A helical minibinder against a bacterial metal-binding protein

The starting design is an 81-residue minibinder that lays its second and third helices against a bacterial metal-binding protein.

Target sequence: MAKFASPPDRRALLAAGAALLLAGCAQAAPPGRFVLYKTPICACCTAWLTQMEKAGFKATVMEMDDLYPIQARYGITPQLASCHTGVIDGFVFEGHVPPTDVARFLKERPKGLGLTVPGMPLGSPGMEMPGGQRDPFDTLLVLDRTGKTAVFARHRT

Starting binder sequence: GFRERYDEYSRRIVRLAREIAEHPDSPAIRRIKVYVNDAAQALYLFRRAIEHGSPDAARRAERPLRAQVELAEEGLEAEQQ

A model of the two together, with the target as the first chain:
């Protein structure tokens, strides 16, 4: 099992006072592309990516030991976090967001930073269970960098 | 409370990882490895919910963690019989 290690870089918020401060591990995804940030061992992340690829989203995968810098870069607070962070056209798609919700967001372009499905809800895309267990979950629109959200889509049993 | 359960899940995941490393590769063992890896991800998110979230957030984060650990343990028990 791969170990988790913090990236060596620091936040770039103090750029004037820190000559070696890097936002390198937290670099924004290139515009116009799909980048997936995940840990090396995350199987459910890969399963989600497979569903995104079937829906027509081609990703560049960036493996990291700690997703916090990317989550922070894109306005994902700890309460909204999941096990992977997708970035498409500068919008964040945190966690097991159904590909249909991603497509709808990109078509409608509502005001906000992107979408999140916090955690790893049972039965969400990439979290399909052998017995068919499904927990209800919402896809949340991330309104700003403070963790404020609105419901984008409701996914019930 | 939550921190005691976190420590217990952590010990169970470490034990599972050690045990599956001793088994020959097979489709069943590969499925168990998937559950262990996803349990580790869920454990990390459970810790974050304990540290940064509400009790409700921690309870929600515990559900996938428990499910993945139990699937791994059940799968391994079946392979040992």
């Amino acid at each position: 099992m791969a170990k988790f290690a913090s990236p060596p870089d620091r936040r770039a918020l103090l750029a004037a006072g820190a000559a070696l401060l890097l936002a390198g591990c937290a670099q924004a995804a290139p515009p116009g592309r799909f980048v997936l940030y995940k840990t090396p061992i995350c199987a459910c992340c890969t399963a989600w990516l497979t569903q995104m690829e079937k829906a027509g989203f081609k990703a560049t995968v960036m493996e990291m030991d700690d997703l916090y810098p990317i989550q922070a870069r894109y306005g994902i607070t700890p309460q909204l976090a999941s096990c992977h962070t997708g970035v498409i056209d500068g919008f964040v798609f945190e966690g097991h967001v159904p590909p249909t919700d991603v497509a709808r967001f990109l078509k409608e372009r509502p005001k906000g930073l992107g979408l999140t499905v916090p955690g790893m809800p049972l039965g969400s895309p990439g979290m399909e269970m052998p017995g068919g267990q499904r927990d209800p979950f919402d896809t949340l629109l991330v309104l700003d960098r403070t963790g404020k959200t609105a419901v984008f889509a409701r996914h019930r049993t | 409370g939550f921190r005691e359960r976190y420590d217990e899940y952590s010990r169970r995941i470490v034990r599972l990882a050690r045990e599956i490393a001793e088994h020959p590769d097979s489709p069943a063992i590969r499925r168990i490895k998937v559950y262990v890896n996803d349990a580790a991800q869920a454990l990390y998110l459970f810790r974050r919910a304990i540290e940064h979230g509400s009790p409700d957030a921690a309870r929600r984060a515990e559900r996938p963690l428990r499910a993945q650990v139990e699937l791994a343990e059940e799968g391994l028990e079946a392979e040992q019989q």

On binder helix 2, Asp38 hydrogen-bonds to the backbone of target Ala43 and Cys44, and Gln41 to target Thr39, while Leu45 nestles among target Ser82, Cys83, Gly119 and Met120. On helix 3, Pro64 rests against target Met120, and Arg63 forms a salt bridge with target Asp135. All structures and binding outcomes here are computed predictions, not measurements. Each mutant is made from, and compared with, the best design so far, called the incumbent.

The double mutant Asn37→Asp, Asp38→Gln is a poorer predicted binder than the start. Binder residue 37 leaves target Ile41 for Cys42 and a hydrogen bond to the Ala43 backbone. The glutamine still touches target Cys44 but loses the backbone hydrogen bonds made by binder Asp38. A short carboxylate probably suits this backbone better than a longer amide, although the effects of the two mutations cannot be separated.

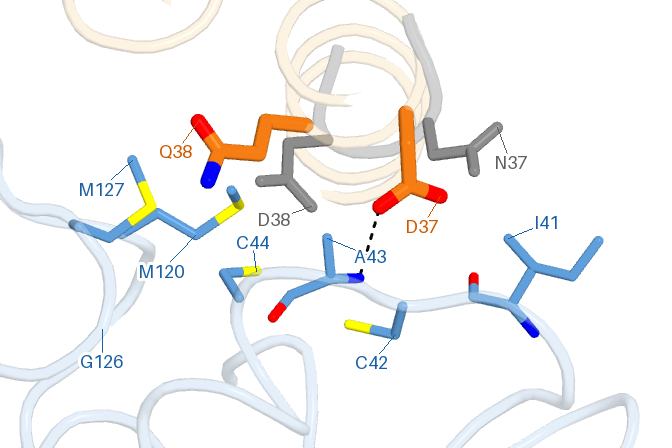
Asn37→Asp and Asp38→Gln beside target Ile41, Cys42, Ala43 and Cys44, with old side chains gray, new ones orange and target residues blue. The close-ups each come from a single predicted structure, whose polar contacts are dashed; the text counts only contacts that most of the models share.

Gln41→Glu, on helix 2, gives a better predicted binder and becomes the incumbent. The glutamate keeps the hydrogen bond to target Thr39 and the contact with Cys42, and adds a contact with Cys83 and a salt bridge to Arg10. The binder also repositions, bringing helix 1 against target Phe4 and Ala5. Adding charge with almost no change of shape plausibly helps, as may the new orientation.

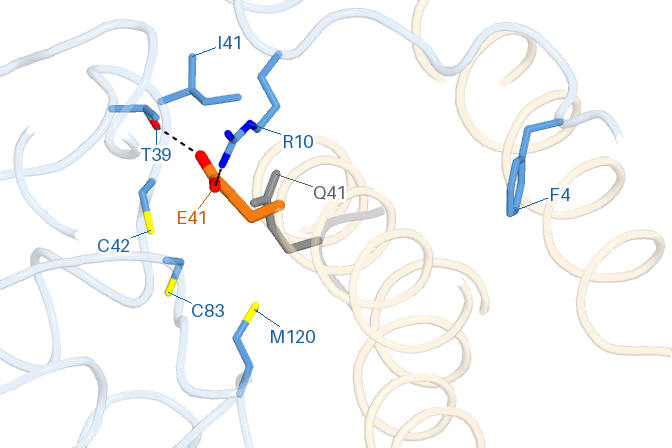
Gln41→Glu among target Arg10, Thr39, Cys42 and Cys83.

With Tyr6→Glu, on helix 1, predicted binding is essentially unchanged, and the incumbent stays. The tyrosine lies against target Phe4 and Ala5, whereas the glutamate finds no lasting partner, and neighbouring hydrogen bonds to the target backbone also disappear. This patch near the target's N terminus appears to contribute little.

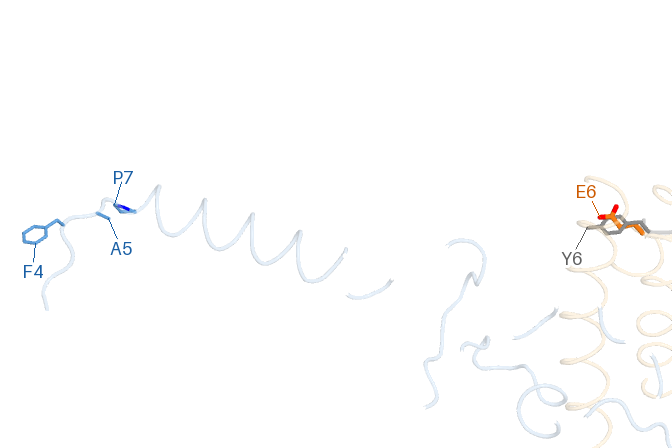
Tyr6→Glu near target Phe4, Ala5 and Pro7.

The Ser10→Ala mutant is a comparable predicted binder and is not kept. Removing the hydroxyl from this helix 1 residue removes its hydrogen bond to the backbone of target Ser6, leaving a methyl group that grazes target Ala5. Such a bond may be worth little when water can take its place.

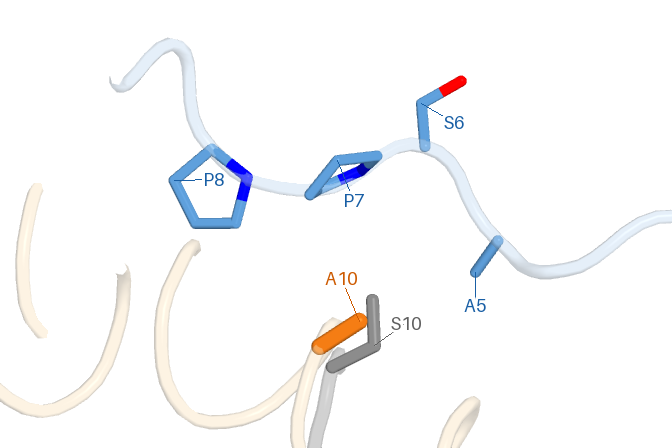
Ser10→Ala alongside target Ala5, Ser6, Pro7 and Pro8.

Together, Arg47→Leu on helix 2 and Arg63→Glu on helix 3 make a far poorer predicted binder. Binder residue 47 loses its contact with target Phe4. At binder position 63, the salt bridge to target Asp135 gives way to two negative charges in close proximity, and the binder sits differently. Repulsion is a likely cause, but the leucine may share the responsibility.

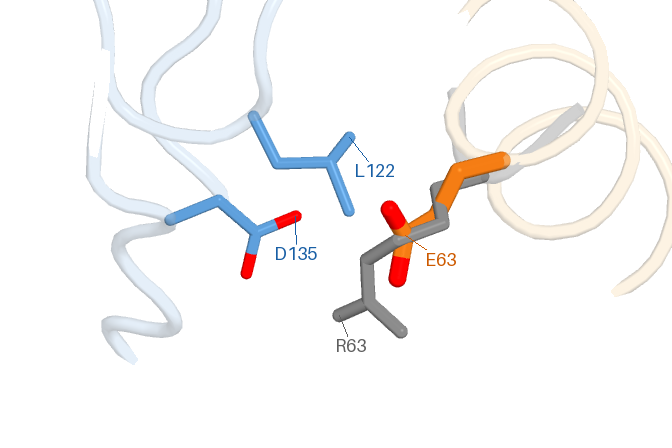
Arg63→Glu beside target Leu122 and Asp135.

Leu43→Arg, on helix 2, is neither a better nor a poorer predicted binder, so the leucine remains. It touches target Pro7, while the arginine makes no persistent contact, and several helix 1 contacts lapse too. Again the target's N-terminal stretch seems dispensable.

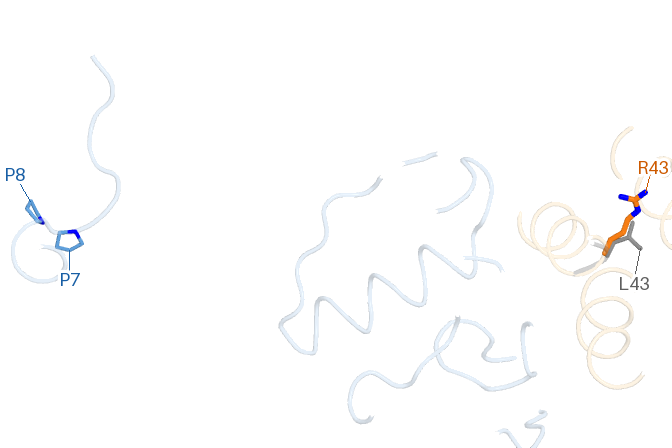
Leu43→Arg near target Pro7 and Pro8.

Pro64→Tyr results in a far poorer predicted binder. The compact proline of helix 3 fits against target Met120, but the mutant cannot be placed reliably on the target, so its contacts are unknown. One reasonable inference is that an aromatic ring is too large for this close approach.

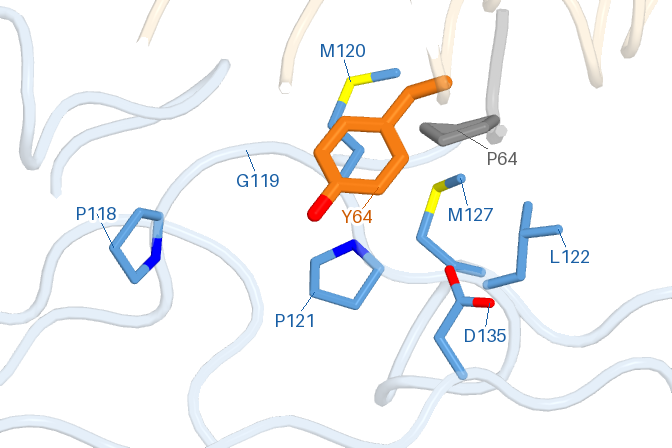
Pro64→Tyr with target Pro118, Gly119, Met120 and Leu122.

Combining Asn37→Gly with Glu41→Val yields a poorer predicted binder. The glycine all but loses contact with target Ile41. The valine still meets target Cys83, but has no polar group for target Thr39 or Arg10. The lost interactions could explain the result, as could the lower helix propensity of the new residues, and neither mutation can be singled out.

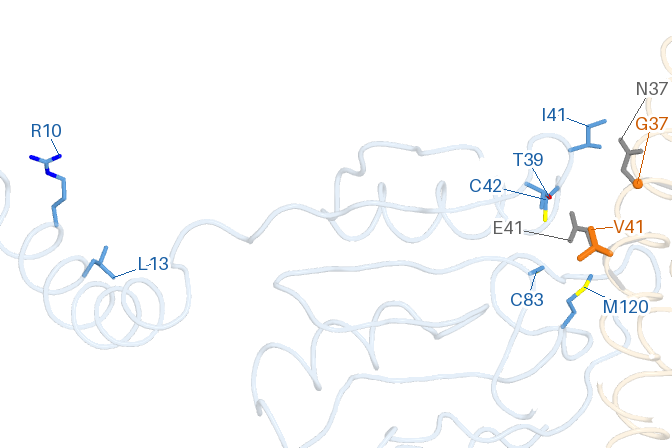
Asn37→Gly and Glu41→Val among target Arg10, Thr39, Ile41 and Cys83.

Leu45→Thr, on helix 2, is a poorer predicted binder than the incumbent. The shorter, more polar threonine retains target Ser82 and Gly119 but no longer reaches Cys83 or Met120. These sulfur-containing side chains make good nonpolar partners, and the site seems to need something of leucine's length to engage them.

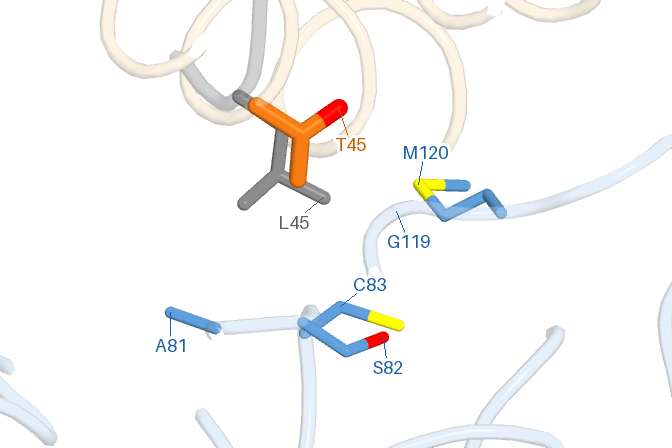
Leu45→Thr among target Ser82, Cys83, Gly119 and Met120.

The mutant carrying Leu43→Pro and Arg47→Lys is a much poorer predicted binder. The original residues touch target Pro7 and Phe4, respectively, and no trustworthy arrangement emerges for the mutant. Since binder position 43 tolerates arginine, loss of the leucine is an unlikely explanation. Proline probably disrupts helix 2, having no amide hydrogen to donate, though a contribution from the lysine is not excluded.

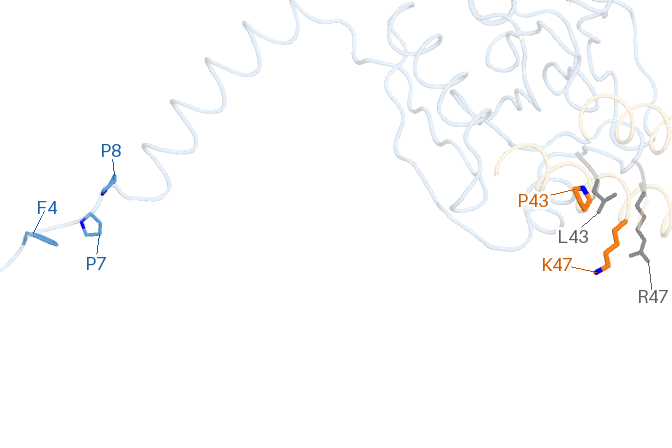
Leu43→Pro and Arg47→Lys with target Phe4, Pro7 and Pro8.

Tyr44→Lys, on helix 2, produces a better predicted binder and is carried forward. The tyrosine only brushes target Arg10, and the lysine lies at the edge of contact with target Thr39 and Asp65. The binder settles into a new position, giving up helix 1 contacts with target Phe4 and Ala5, while its Glu41 now presses against target Thr39. Attraction between the lysine and target Asp65 may help, but such faint contacts do not fully explain the gain.

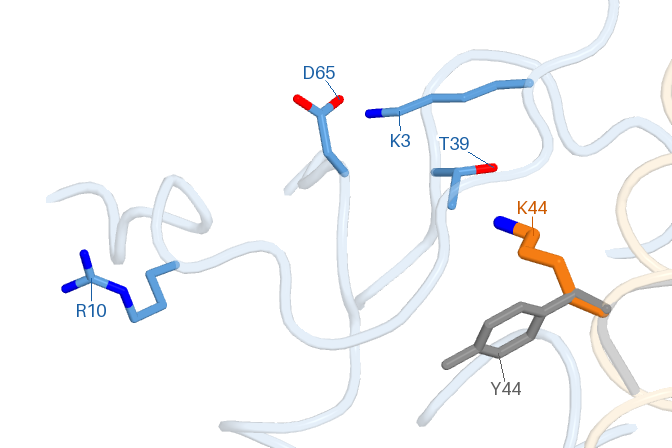
Tyr44→Lys near target Arg10, Thr39 and Asp65.

Pairing Val34→Ala with Ser54→Leu gives a better predicted binder, which takes over as the incumbent. On helix 2, the alanine keeps only a trace of the valine's contact with target Ala43. In the loop after that helix, where the serine had no regular partner, the leucine lies against target Pro78 and Gln79. Binder Asn37 also gains a hydrogen bond to the backbone of target Ile41. Burial of nonpolar surface by the leucine is an appealing explanation, but neither mutation is tested alone.

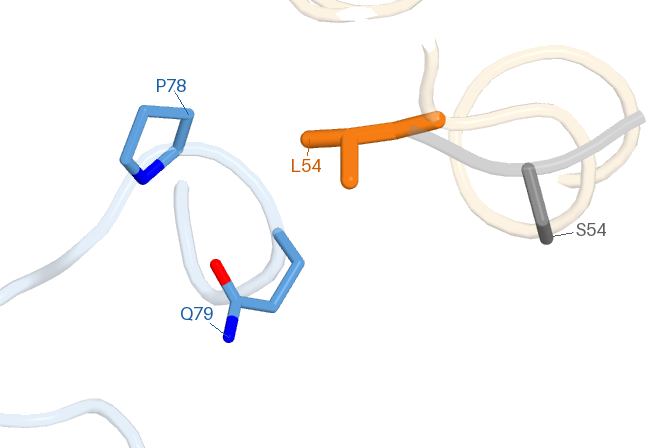
Ser54→Leu beside target Pro78 and Gln79, with the old binder superimposed on the new pose.

Arg31→Lys with Ala40→Lys, both on helix 2, leaves predicted binding about level, and neither is retained. Binder residue 31 has no stable contact with the target in either form. The lysine at 40 reaches target Ile41, which the alanine does not, but with no evident benefit.

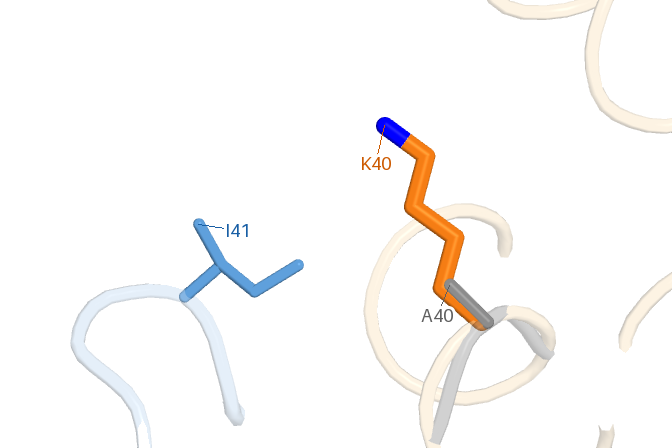
Ala40→Lys of the double mutant, next to target Ile41.

The Ala67→Trp mutation, on helix 3, makes no appreciable difference to predicted binding and is set aside. The tryptophan keeps the alanine's contact with target Leu122 and extends to Met129 and Gln133. These loop residues appear to leave room for a large ring without rewarding it.

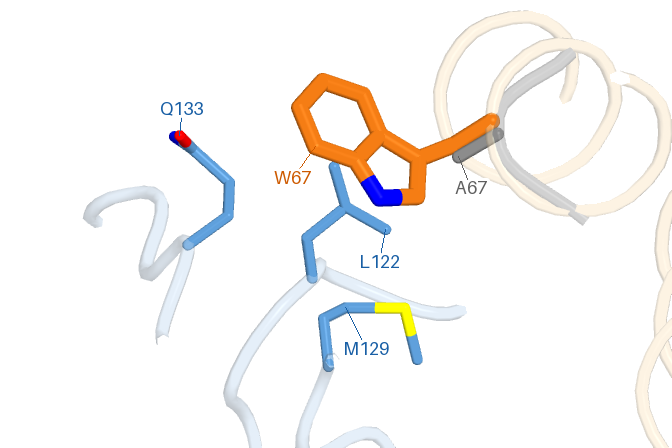
Ala67→Trp among target Leu122, Met129 and Gln133.

On its own, Ala40→Lys is a similar predicted binder to the incumbent, which stands. The lysine again reaches target Ile41, where the alanine has no lasting partner. Restraining a flexible side chain may cost about as much as this modest contact returns.

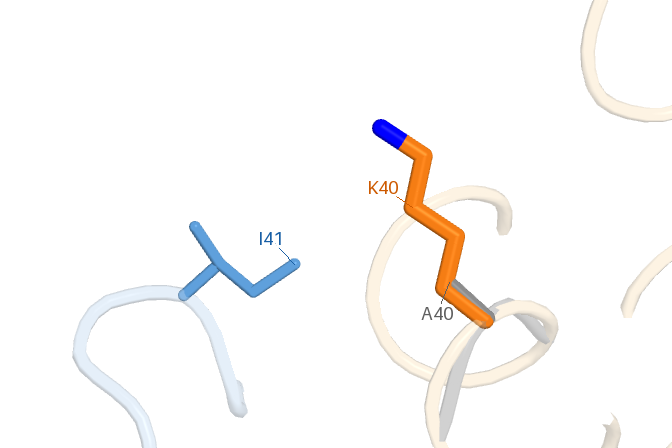
Ala40→Lys alone, next to target Ile41.

Arg60→Met and Gln68→Ile, both on helix 3, together give an equivalent predicted binder and are not adopted. The methionine stays against target Pro118 but lacks the arginine's hydrogen bond to the backbone of target Gln79. Binder residue 68 skims target Met127 and Met129 as glutamine, and Met120 and Met127 as isoleucine, perhaps too lightly for its nonpolar character to matter.

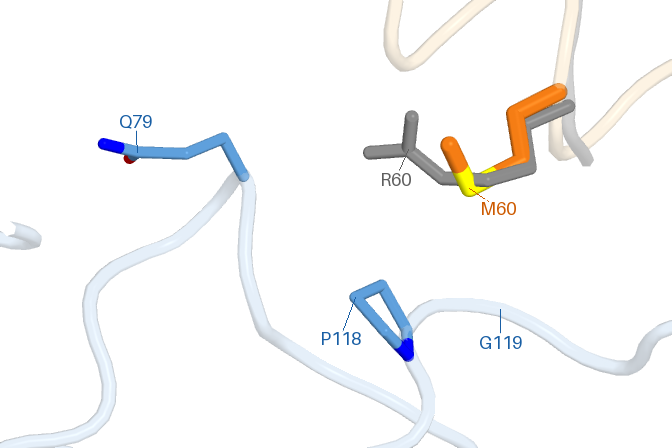
Arg60→Met near target Gln79, Pro118 and Gly119.

With Arg63→Pro, predicted binding holds steady, and the incumbent remains. The salt bridge to target Asp135 disappears, and the proline only just reaches that residue and target Leu122. The bridge thus seems expendable, and this part of helix 3 apparently accommodates another proline.

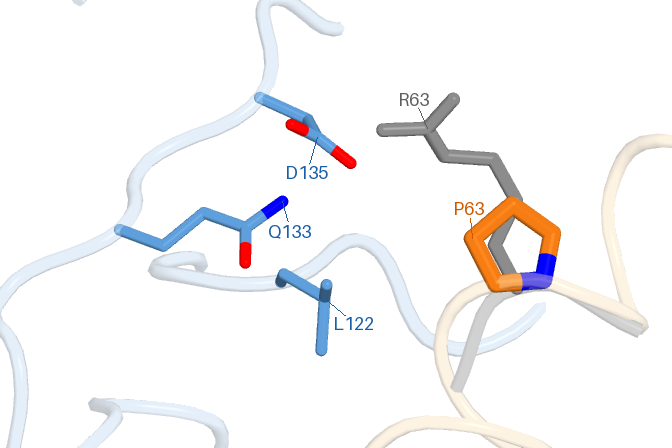
Arg63→Pro with target Leu122, Gln133 and Asp135.

Arg60→Leu is about as good a predicted binder as the incumbent and does not replace it. The leucine gives up the hydrogen bond to target Gln79, keeps Pro118 and adds Gly119. As arginine, methionine and leucine all serve here, a charged tip seems unnecessary.

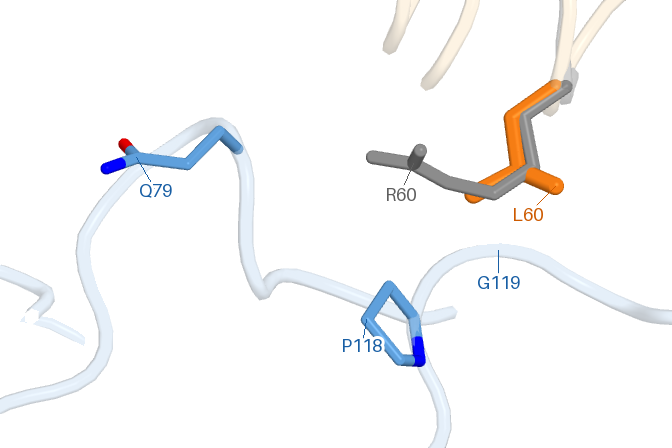
Arg60→Leu beside target Gln79, Pro118 and Gly119.

Arg63→Gly leaves predicted binding much the same, and the arginine is kept. The glycine loses the salt bridge to target Asp135 and makes no sustained contact of its own. This suggests that the Arg47→Leu, Arg63→Glu mutant suffers from repulsion or from the leucine rather than from a missing bridge, although it derives from an earlier incumbent.

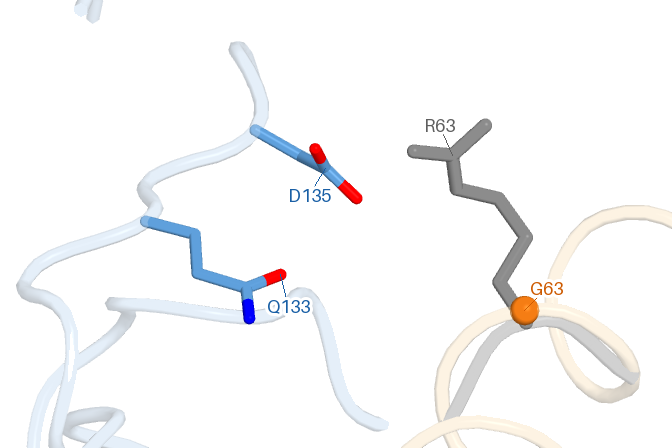
Arg63→Gly near target Gln133 and Asp135.

The best design overall carries Val34→Ala, Gln41→Glu, Tyr44→Lys and Ser54→Leu. It is a far better predicted binder than the start, with a confidently modelled interface.

Final binder sequence: GFRERYDEYSRRIVRLAREIAEHPDSPAIRRIKAYVNDAAEALKLFRRAIEHGLPDAARRAERPLRAQVELAEEGLEAEQQ

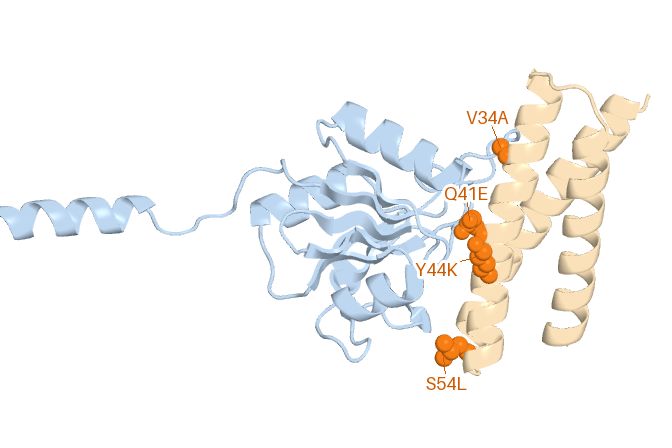
The final complex, with the target pale blue, the binder pale orange and the side chains that differ from the start as orange spheres.

The predictions favor an interface carried by binder helix 2 and supported by helix 3. They prefer glutamate at 41, hydrogen-bonded to target Thr39, lysine over tyrosine at 44, a leucine-sized nonpolar residue at 45 and a compact one at 64, the last two both against target Met120. Less directly, the double mutants support Asn37 and Asp38 for bonding to the target backbone, and alanine at 34 together with leucine at 54, which covers target Pro78. Binder positions 40, 60 and 67 tolerate change, and 63 can lose its positive charge. The predictions disfavor a short polar residue at 45 and a bulky ring at 64, and probably also valine at 41, proline within helix 2 and a negative charge facing target Asp135.